# Designing a nanobody against a bacterial DUF3375 domain-containing protein

Target sequence: MNFDFATLDLLRQSHPAWRLLRSDHAPLVASFLQRVFIMPNVRVMAQADLAESLEDELFAMRESLGSDVFPKSALEYLNDWASTEKGWLRKFYVQGSDEPYFDLSPPTEKAITWLATLTQRSFVGTESRLLTLFELLKQMSEGSESGPQTRVAELHKRRDEIDREIEQILSGDIPLLDNTALKDRFQQITQLARELLSDFREVEHNF

Starting nanobody, numbered sequentially like the target: EVQLVESGGGLVQAGGSLRLSCVASGILSRRYAMAWYRQPPGNERDWVATIFRDVTDYADSVKGRFTVSRDNAKNTLYLQMNSLEPEDTATYYCWDSKHNIWGQGTLVTVSS

Co-folded model of the target and the binder:
């Protein structure tokens, strides 16, 4: 509702998902929690299991990136991620066990799931639709050769803008936009194509 | 290095059964989850079932029809698939949480 500067500035300061995405350790936190909670659909883990898994991950990271990259112990990181300031995990105790358990906070799960969509490159249907759109625009351009050249020039200008954007996508420059932004851009291109077809039909009628 | 090899896929009529196997070349740890995924033609991989220690969990679309199990002595994960439907047609993948590795997949085709 209030998607304004003041609201976004408050979220930037206080929301756990925003805090995660801007964290220097976000690649470790997101990849690890995705692998142990989200991928296997595991809702809750005992501290011993989770800490051992993170120790394995930290060992691998230190072997590849250097021994001082992630200096805290696995347990120190887990407690930090479950802190009130981070809130990426929730730490709790269950009756009948003296061992704490962890689960993934809902905001964190949404942020990690969204990040996972950024690494997907399955736009097979998108590429096909874009090629179909360009063929339709080409046919419309060929069908209105004379008369209102000014209007056709305006439509060509819109088409050229779309072509540049599509070229960037086809060239493999996908990391420029997140998956949500790409979907929104595709929807905008589709709507512009519908408007273009309508405009060409008006031009034809005026002849 | 641990490798996963799936087998047991094939063509089956609707209502039939298949049992998939996933053999690991190394020792599997009960402290890490193992899971089955499937990728229908032209679609993304979807989670099917997980086993984590003694706990199993299933996607809603397969509950009551599929059973995941593990034989630690044989380093093998199983997926028993009963009452198969054409919508179950997919390449089935085994996934190991500890190493974050996939098998090569085994194709299951369910004909109507």
């Amino acid at each position: 509702m209030n998607f304004d500067f003041a609201t976004l500035d408050l979220l930037r300061q206080s929301h756990p998902a925003w805090r995660l995405l801007r964290s220097d350790h976000a690649p470790l936190v997101a990849s690890f929690l995705q692998r142990v909670f989200i991928m296997p659909n595991v809702r809750v883990m005992a501290q011993a299991d989770l800490a051992e898994s993170l120790e394995d991950e930290l060992f691998a990271m230190r072997e590849s990136l250097g021994s001082d990259v992630f200096p805290k112990s696995a347990l120190e990181y887990l407690n930090d991620w479950a802190s009130t300031e981070k809130g990426w995990l929730r730490k709790f105790y269950v009756q009948g066990s003296d061992e704490p358990y962890f689960d993934l906070s809902p905001p964190t799960e949404k942020a990690i799931t969204w990040l996972a969509t950024l690494t997907q490159r399955s736009f097979v249907g998108t590429e096909s639709r874009l090629l179909t759109l360009f063929e339709l625009l080409k046919q419309m351009s060929e069908g209105s050769e004379s008369g209102p050249q000014t209007r056709v020039a305006e439509l060509h200008k819109r088409r050229d803008e779309i072509d540049r954007e599509i070229e960037q996508i086809l060239s493999g420059d996908i990391p420029l936009l997140d998956n949500t932004a790409l979907k929104d851009r595709f929807q905008q291109i589709t709507q512009l194509a519908r408007e273009l077809l309508s405009d060409f039909r008006e031009v034809e009628h005026n002849f | 290095e641990v490798q996963l090899v799936e087998s047991g896929g094939g063509l089956v009529q609707a209502g039939g059964s298949l049992r998939l196997s996933c053999v690991a070349s190394g020792i599997l740890s009960r402290r890490y989850a193992m899971a089955w995924y499937r990728q229908p033609p032209g679609n993304e991989r979807d989670w099917v079932a997980t086993i984590f220690r003694d706990v199993t969990d299933y996607a809603d679309s397969v509950k009551g029809r599929f059973t995941v199990s593990r034989d630690n002595a044989k380093n093998t994960l199983y997926l028993q698939m009963n009452s198969l439907e054409p919508e179950d047609t997919a390449t089935y993948y085994c996934w190991d949480s500890k190493h974050n590795i996939w098998g090569q997949g085994t194709l299951v085709t369910v004909s109507s």

All structures and binding effects here are predicted by computer, not measured in a laboratory.

## CDR1 and CDR2

What happens when the nanobody has lysine in place of Tyr32 and glutamate in place of Thr50? Tyr32 touches target Ser53 and hydrogen-bonds to target Asp56, while Thr50 rests on target Pro40 and hydrogen-bonds to its backbone.

Prediction: The mutant ranks far lower than its parent sequence, the starting nanobody, and has no reliable pose. Burying a charge beside the proline may be costly.

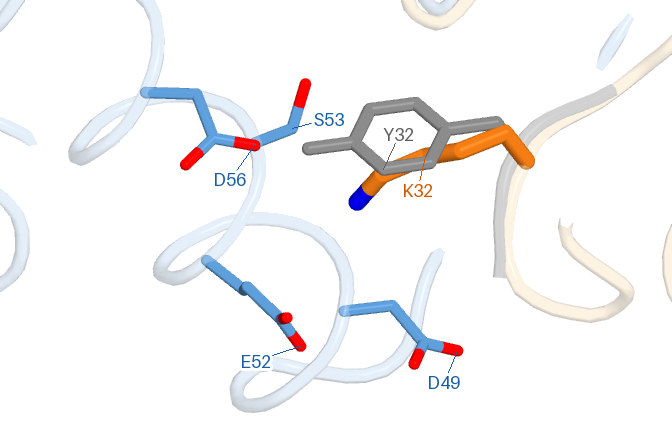
Lysine in place of Tyr32, overlaid on the parent's pose near target Ser53 and Asp56, with the old side chain gray, the new one orange and target residues blue. Dashes in these pictures mark polar contacts in a single prediction; the description keeps to bonds found in a majority of the models.

What about glutamate in place of Arg31 and isoleucine in place of Thr50? Arg31 forms a salt bridge with target Glu52, and Thr50 holds target Pro40.

Prediction: Binding is much less likely, by the model, and no clear pose emerges. Glutamate may be repelled by the acidic target surface, and isoleucine lacks threonine's hydroxyl.

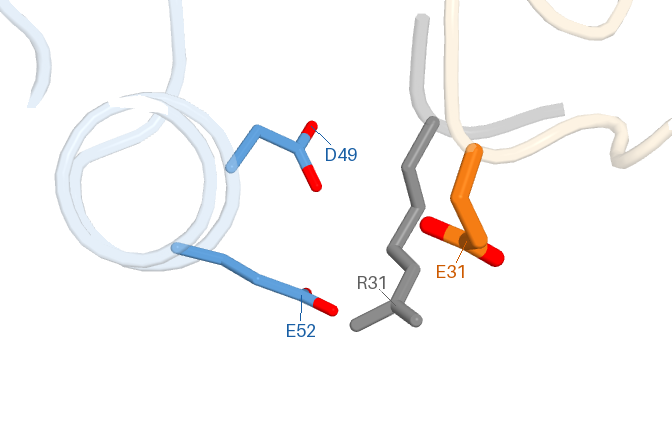
Glutamate in place of Arg31, overlaid near target Asp49 and Glu52.

How does tryptophan fare in place of both Ala33 and Thr50, which lie against target Pro40?

Prediction: It ranks far lower, with no dependable placement. Two bulky rings probably overcrowd a space that small side chains fill.

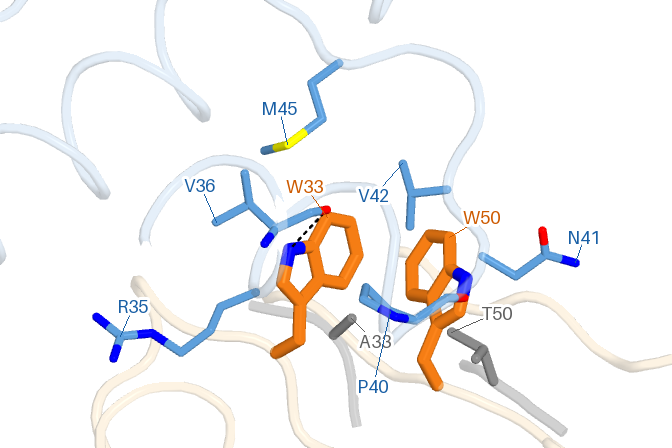
Tryptophans in place of Ala33 and Thr50, with target Pro40, Asn41 and Val42.

What follows from tyrosine in place of Arg31, asparagine in place of Tyr32 and threonine in place of Arg53? The originals bond to target Glu52, Asp56 and Asp49, respectively.

Prediction: This mutant is far less likely to bind, by the model, and its pose is uncertain. It removes two positive charges facing acidic residues, a plausible cause.

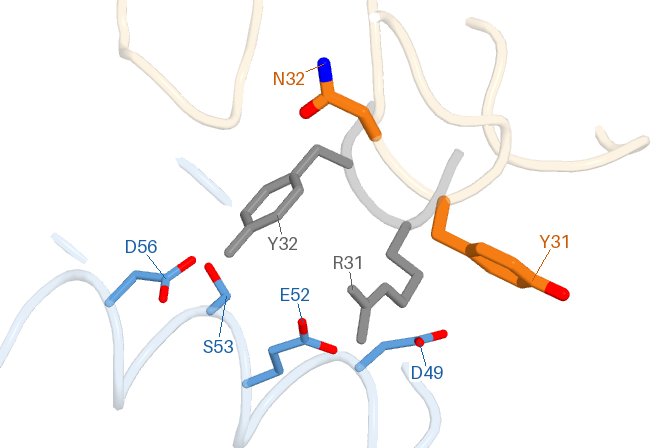
Tyrosine in place of Arg31 and asparagine in place of Tyr32, overlaid near target Glu52 and Asp56.

What if there is valine in place of Ala33, beside target Pro40, and leucine in place of Arg53, the partner of target Asp49?

Prediction: The ranking falls sharply, and no trustworthy pose is found. Leucine cannot form the salt bridge, and valine may crowd the proline.

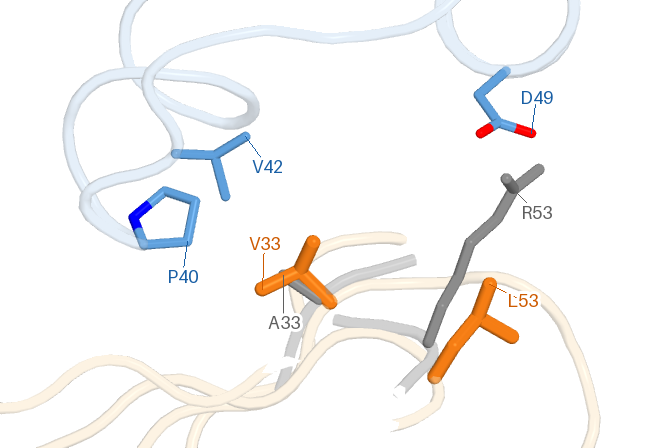
Valine in place of Ala33 and leucine in place of Arg53, overlaid near target Pro40 and Asp49.

## CDR3 and the neighboring loops

How does the nanobody respond to tyrosine in place of both Thr50 and Arg53, with threonine in place of Trp95? The first two contact target Pro40 and Asp49, respectively, and Trp95 covers target Arg35, Met39 and Pro40.

Prediction: It ranks much lower, without a settled pose. Losing the broad tryptophan surface could hurt, as could either other mutation.

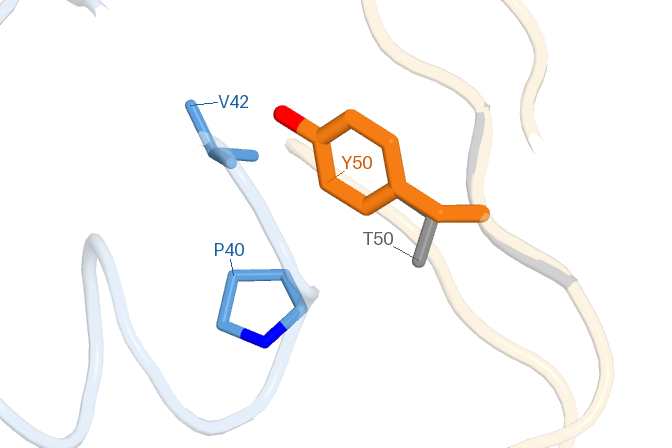
Tyrosine in place of Thr50, overlaid near target Pro40 and Val42.

What comes of leucine in place of Arg31, asparagine in place of Tyr32 and glycine in place of Ser97? The originals bond to target Glu52, Asp56 and Arg35, respectively, the last through a backbone hydrogen bond.

Prediction: The model finds binding far less likely and offers no convincing pose. CDR1 may lose its fit to the acidic helix, and glycine may loosen CDR3.

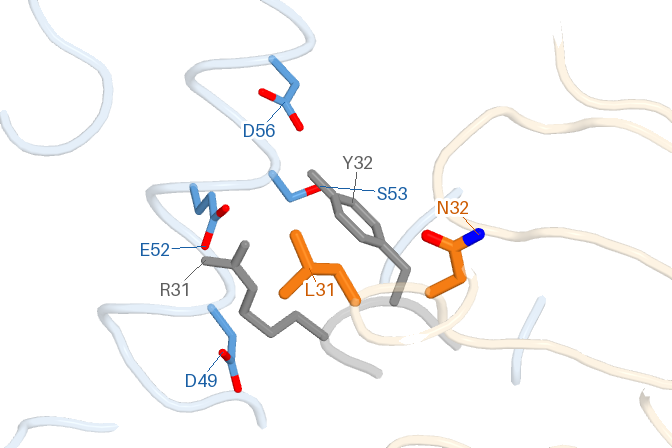
Leucine in place of Arg31 and asparagine in place of Tyr32, overlaid near target Glu52 and Asp56.

What is the effect of methionine in place of Ser97 and arginine in place of Lys98? Ser97 has its backbone bond to target Arg35, while Lys98 only grazes target Arg35 and Asp56.

Prediction: The mutant ranks higher and becomes the parent sequence. Met97 keeps the backbone bond and adds packing against target Arg35 and Val36, while Arg98 forms a salt bridge with target Asp56. Both longer reaches plausibly help.

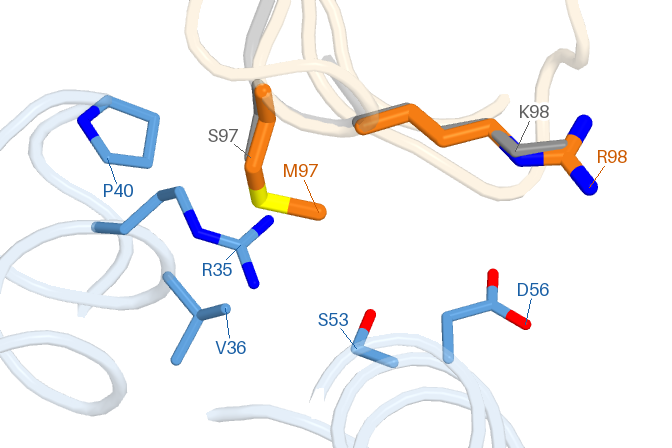
Methionine in place of Ser97 and arginine in place of Lys98, with target Arg35, Val36 and Asp56.

## Around the target's acidic helix and adjoining loop

What happens with lysine in place of Arg31, histidine in place of Tyr32 and tyrosine in place of Phe52? Arg31 pairs with target Glu52, Tyr32 contacts target Ser53 and Asp56, and Phe52 lies against target Val42, Met45 and Asp49.

Prediction: Far more likely to bind, by the model, this mutant is the new parent sequence. Tyr52 retains the packing and adds hydrogen bonds to target Asp49 and the Ala46 backbone, probably through its hydroxyl. Lys31 now touches target Asp49, and His32 touches target Glu52. The binder's Arg53 and Arg98 gain salt bridges to target Glu99 and Glu52, respectively. No single mutation can be credited.

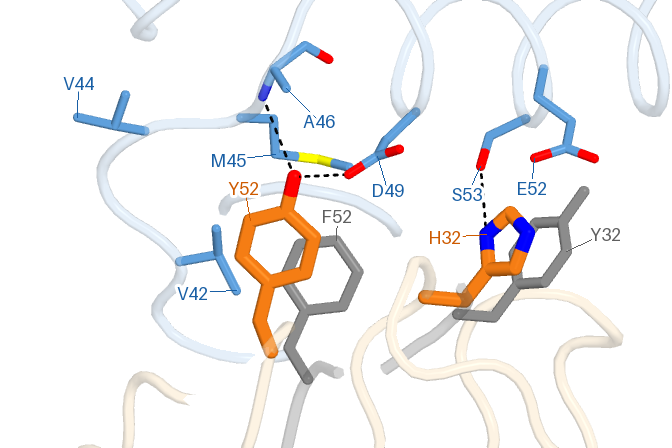
Tyrosine in place of Phe52 and histidine in place of Tyr32, with target Met45, Ala46, Asp49 and Glu52.

What about methionine in place of Thr50, leucine in place of Tyr52 and isoleucine in place of Trp95? Thr50 and Trp95 both touch target Pro40, and Tyr52 bonds to target Ala46 and Asp49.

Prediction: The ranking drops steeply, with no credible pose. Smaller aliphatic side chains probably cannot stand in for the two aromatic rings.

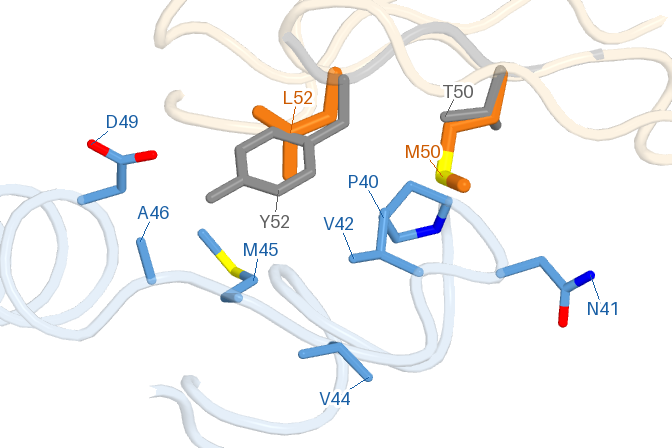
Leucine in place of Tyr52 and methionine in place of Thr50, overlaid near target Pro40, Val42 and Asp49.

Does it matter to have asparagine in place of Asp57 and tyrosine in place of His99? Asp57 hydrogen-bonds to target Asn41, and His99 has no lasting target contact.

Prediction: The mutant ranks about level, so the parent sequence stays. Asn57 bonds to the backbone of target Asn41, suggesting that charge is unnecessary here. Tyr99 finds no steady partner either.

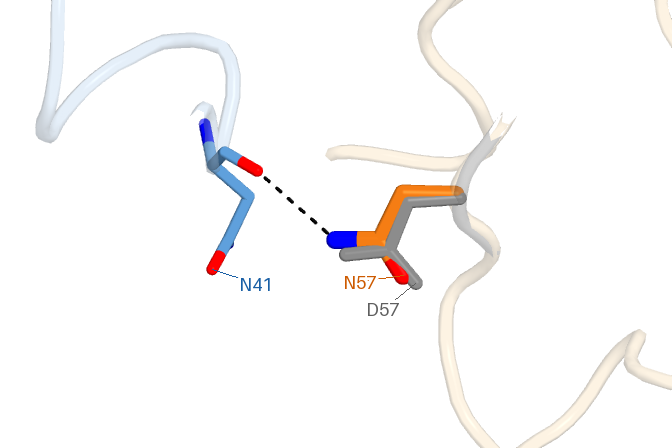
Asparagine in place of Asp57, with target Asn41.

What follows from serine in place of Lys31, methionine in place of Thr50 and phenylalanine in place of Asn100? The originals touch target Asp49, Pro40 and Arg35, respectively.

Prediction: Binding is about as likely as before, by the model, and the parent sequence is kept. Ser31 and Phe100 retain those partners, while Met50 moves to target Val42. The pose shifts: the binder's Trp47 picks up a hydrogen bond to the target Pro40 backbone, but Asp57 loses target Asn41 and Arg98 loses its bridge to target Glu52. Gains and losses seem to cancel, and neither Thr50 nor a charge at binder position 31 appears essential.

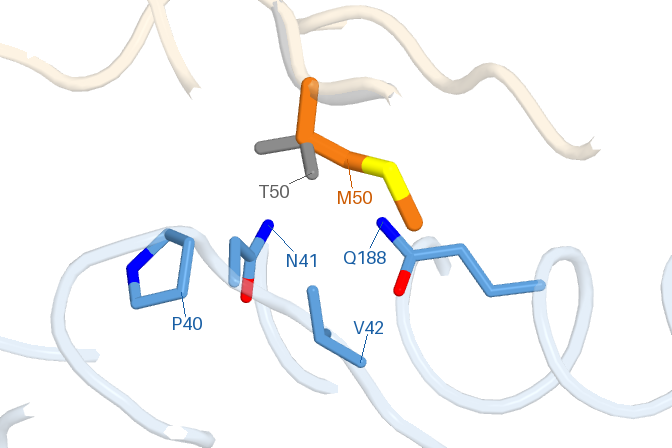
Methionine in place of Thr50, with target Pro40, Asn41 and Val42.

How does the nanobody fare with methionine in place of Tyr52 and glutamine in place of Arg53? Both originals bond to target Asp49, and Arg53 also pairs with target Glu99.

Prediction: It ranks far lower. Met52 touches only target Val42, and Gln53 makes no stable contact. Losing the polar network around target Asp49 is the likely reason.

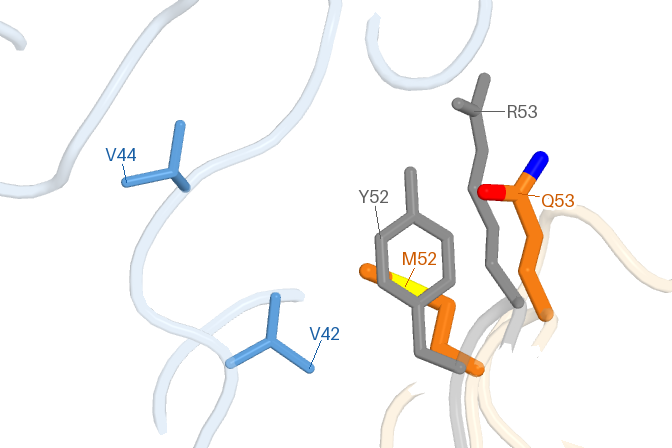
Methionine in place of Tyr52 and glutamine in place of Arg53, with target Val42 and Val44.

What if there is threonine in place of both Arg53 and Asn100, and tyrosine in place of Arg98? Arg53 pairs with target Asp49 and Glu99, Arg98 with target Glu52 and Asp56, and Asn100 touches target Arg35.

Prediction: By the model, binding is much less likely. In a shifted pose, Tyr98 rests on target Ser53 and the threonines scarcely reach the target. Losing both arginines' salt bridges probably explains the fall.

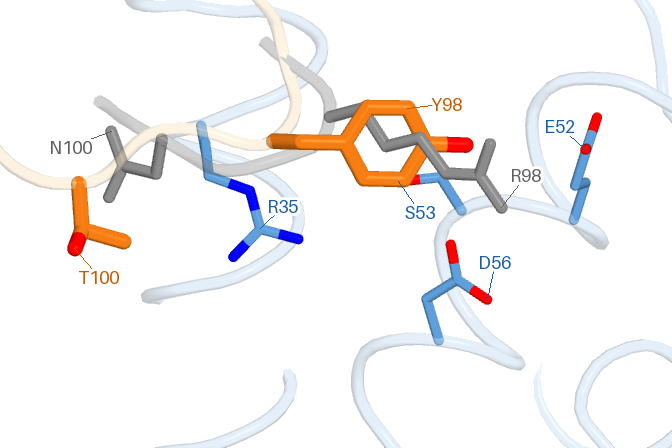
Tyrosine in place of Arg98 and threonine in place of Asn100, with target Arg35, Glu52, Ser53 and Asp56.

What comes of valine in place of Tyr52, which spans target Val42, Met45, Ala46 and Asp49, and aspartate in place of Asn100, beside target Arg35?

Prediction: The mutant ranks much lower. Asp100 still touches target Arg35, but Val52 only brushes target Val42 and seems too short for this site. Lys31 gains a salt bridge to target Glu52, while Arg53 loses its bridge to target Glu99.

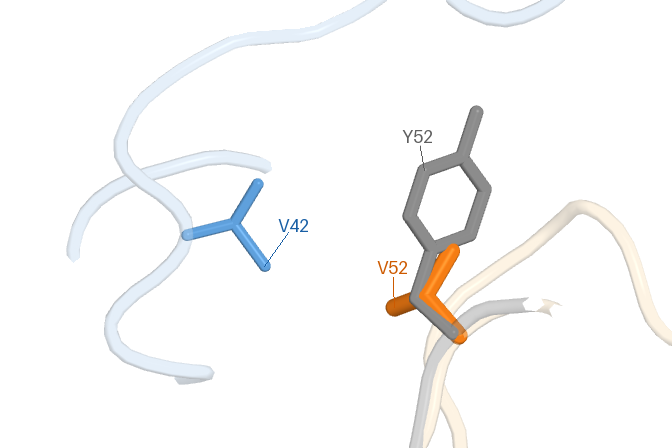
Valine in place of Tyr52, with target Val42.

What is the effect of phenylalanine in place of both Tyr52 and Arg53, with proline in place of Asp57? The first two bond to target Asp49, and Asp57 to target Asn41.

Prediction: This mutant is far less likely to bind, by the model, and adopts a different pose. Phe52 touches target Val36, Pro40, Val42 and Met45, Phe53 touches target Met45 and Asp49, and Pro57 meets target Val42. Nonpolar packing apparently cannot replace the lost polar bonds.

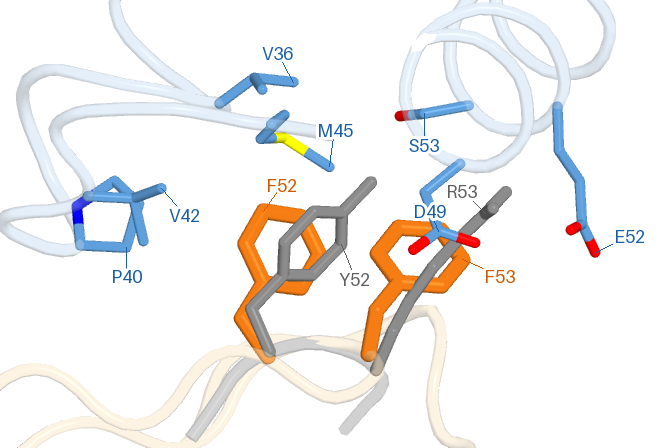
Phenylalanines in place of Tyr52 and Arg53, with target Pro40, Val42, Met45 and Asp49.

What happens with methionine in place of Ala33, tryptophan in place of Thr50 and histidine in place of Arg53? The first two touch target Pro40, and Arg53 pairs with target Asp49 and Glu99.

Prediction: It ranks far lower and has no reliable pose. Crowding at the proline and a shorter, mostly neutral histidine may both contribute.

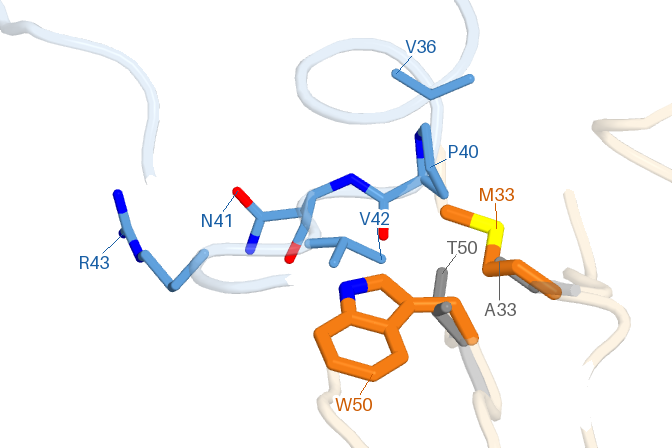
Tryptophan in place of Thr50 and methionine in place of Ala33, overlaid near target Pro40 and Val42.

## The whole interface

The best design carries Lys31, His32, Tyr52, Met97 and Arg98. It ranks far higher than the starting nanobody, and its predicted interface is moderately confident.

Final sequence: EVQLVESGGGLVQAGGSLRLSCVASGILSRKHAMAWYRQPPGNERDWVATIYRDVTDYADSVKGRFTVSRDNAKNTLYLQMNSLEPEDTATYYCWDMRHNIWGQGTLVTVSS

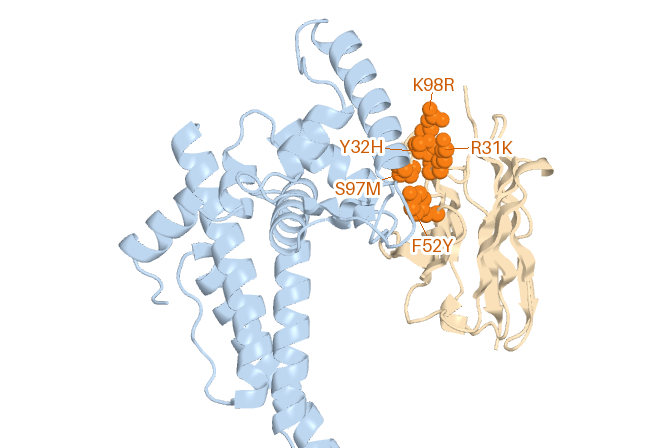
The final complex, with the target pale blue, the nanobody pale orange and the mutated side chains as orange spheres.

Every mutant combines mutations, so lessons about single positions are inferences. The predictions favor arginines at binder positions 53 and 98, facing target Asp49, Glu99, Glu52 and Asp56. At binder position 52 they favor tyrosine, whose ring packs against target Val42 and Met45 within hydrogen-bonding reach of target Ala46 and Asp49.

Around target Arg35, Val36, Met39 and Pro40, they favor a small Ala33 alongside the broad nonpolar surfaces of Trp95 and Met97, supported by framework Tyr37, Trp47 and Trp102. Binder positions 31, 57, 99 and 100 allow some variation, and position 50 accepts threonine or methionine.

The predictions argue against enlarging Ala33, putting an aromatic ring at binder position 50, adding negative charge opposite the acidic helix, or giving up Tyr52, Arg53 or Trp95.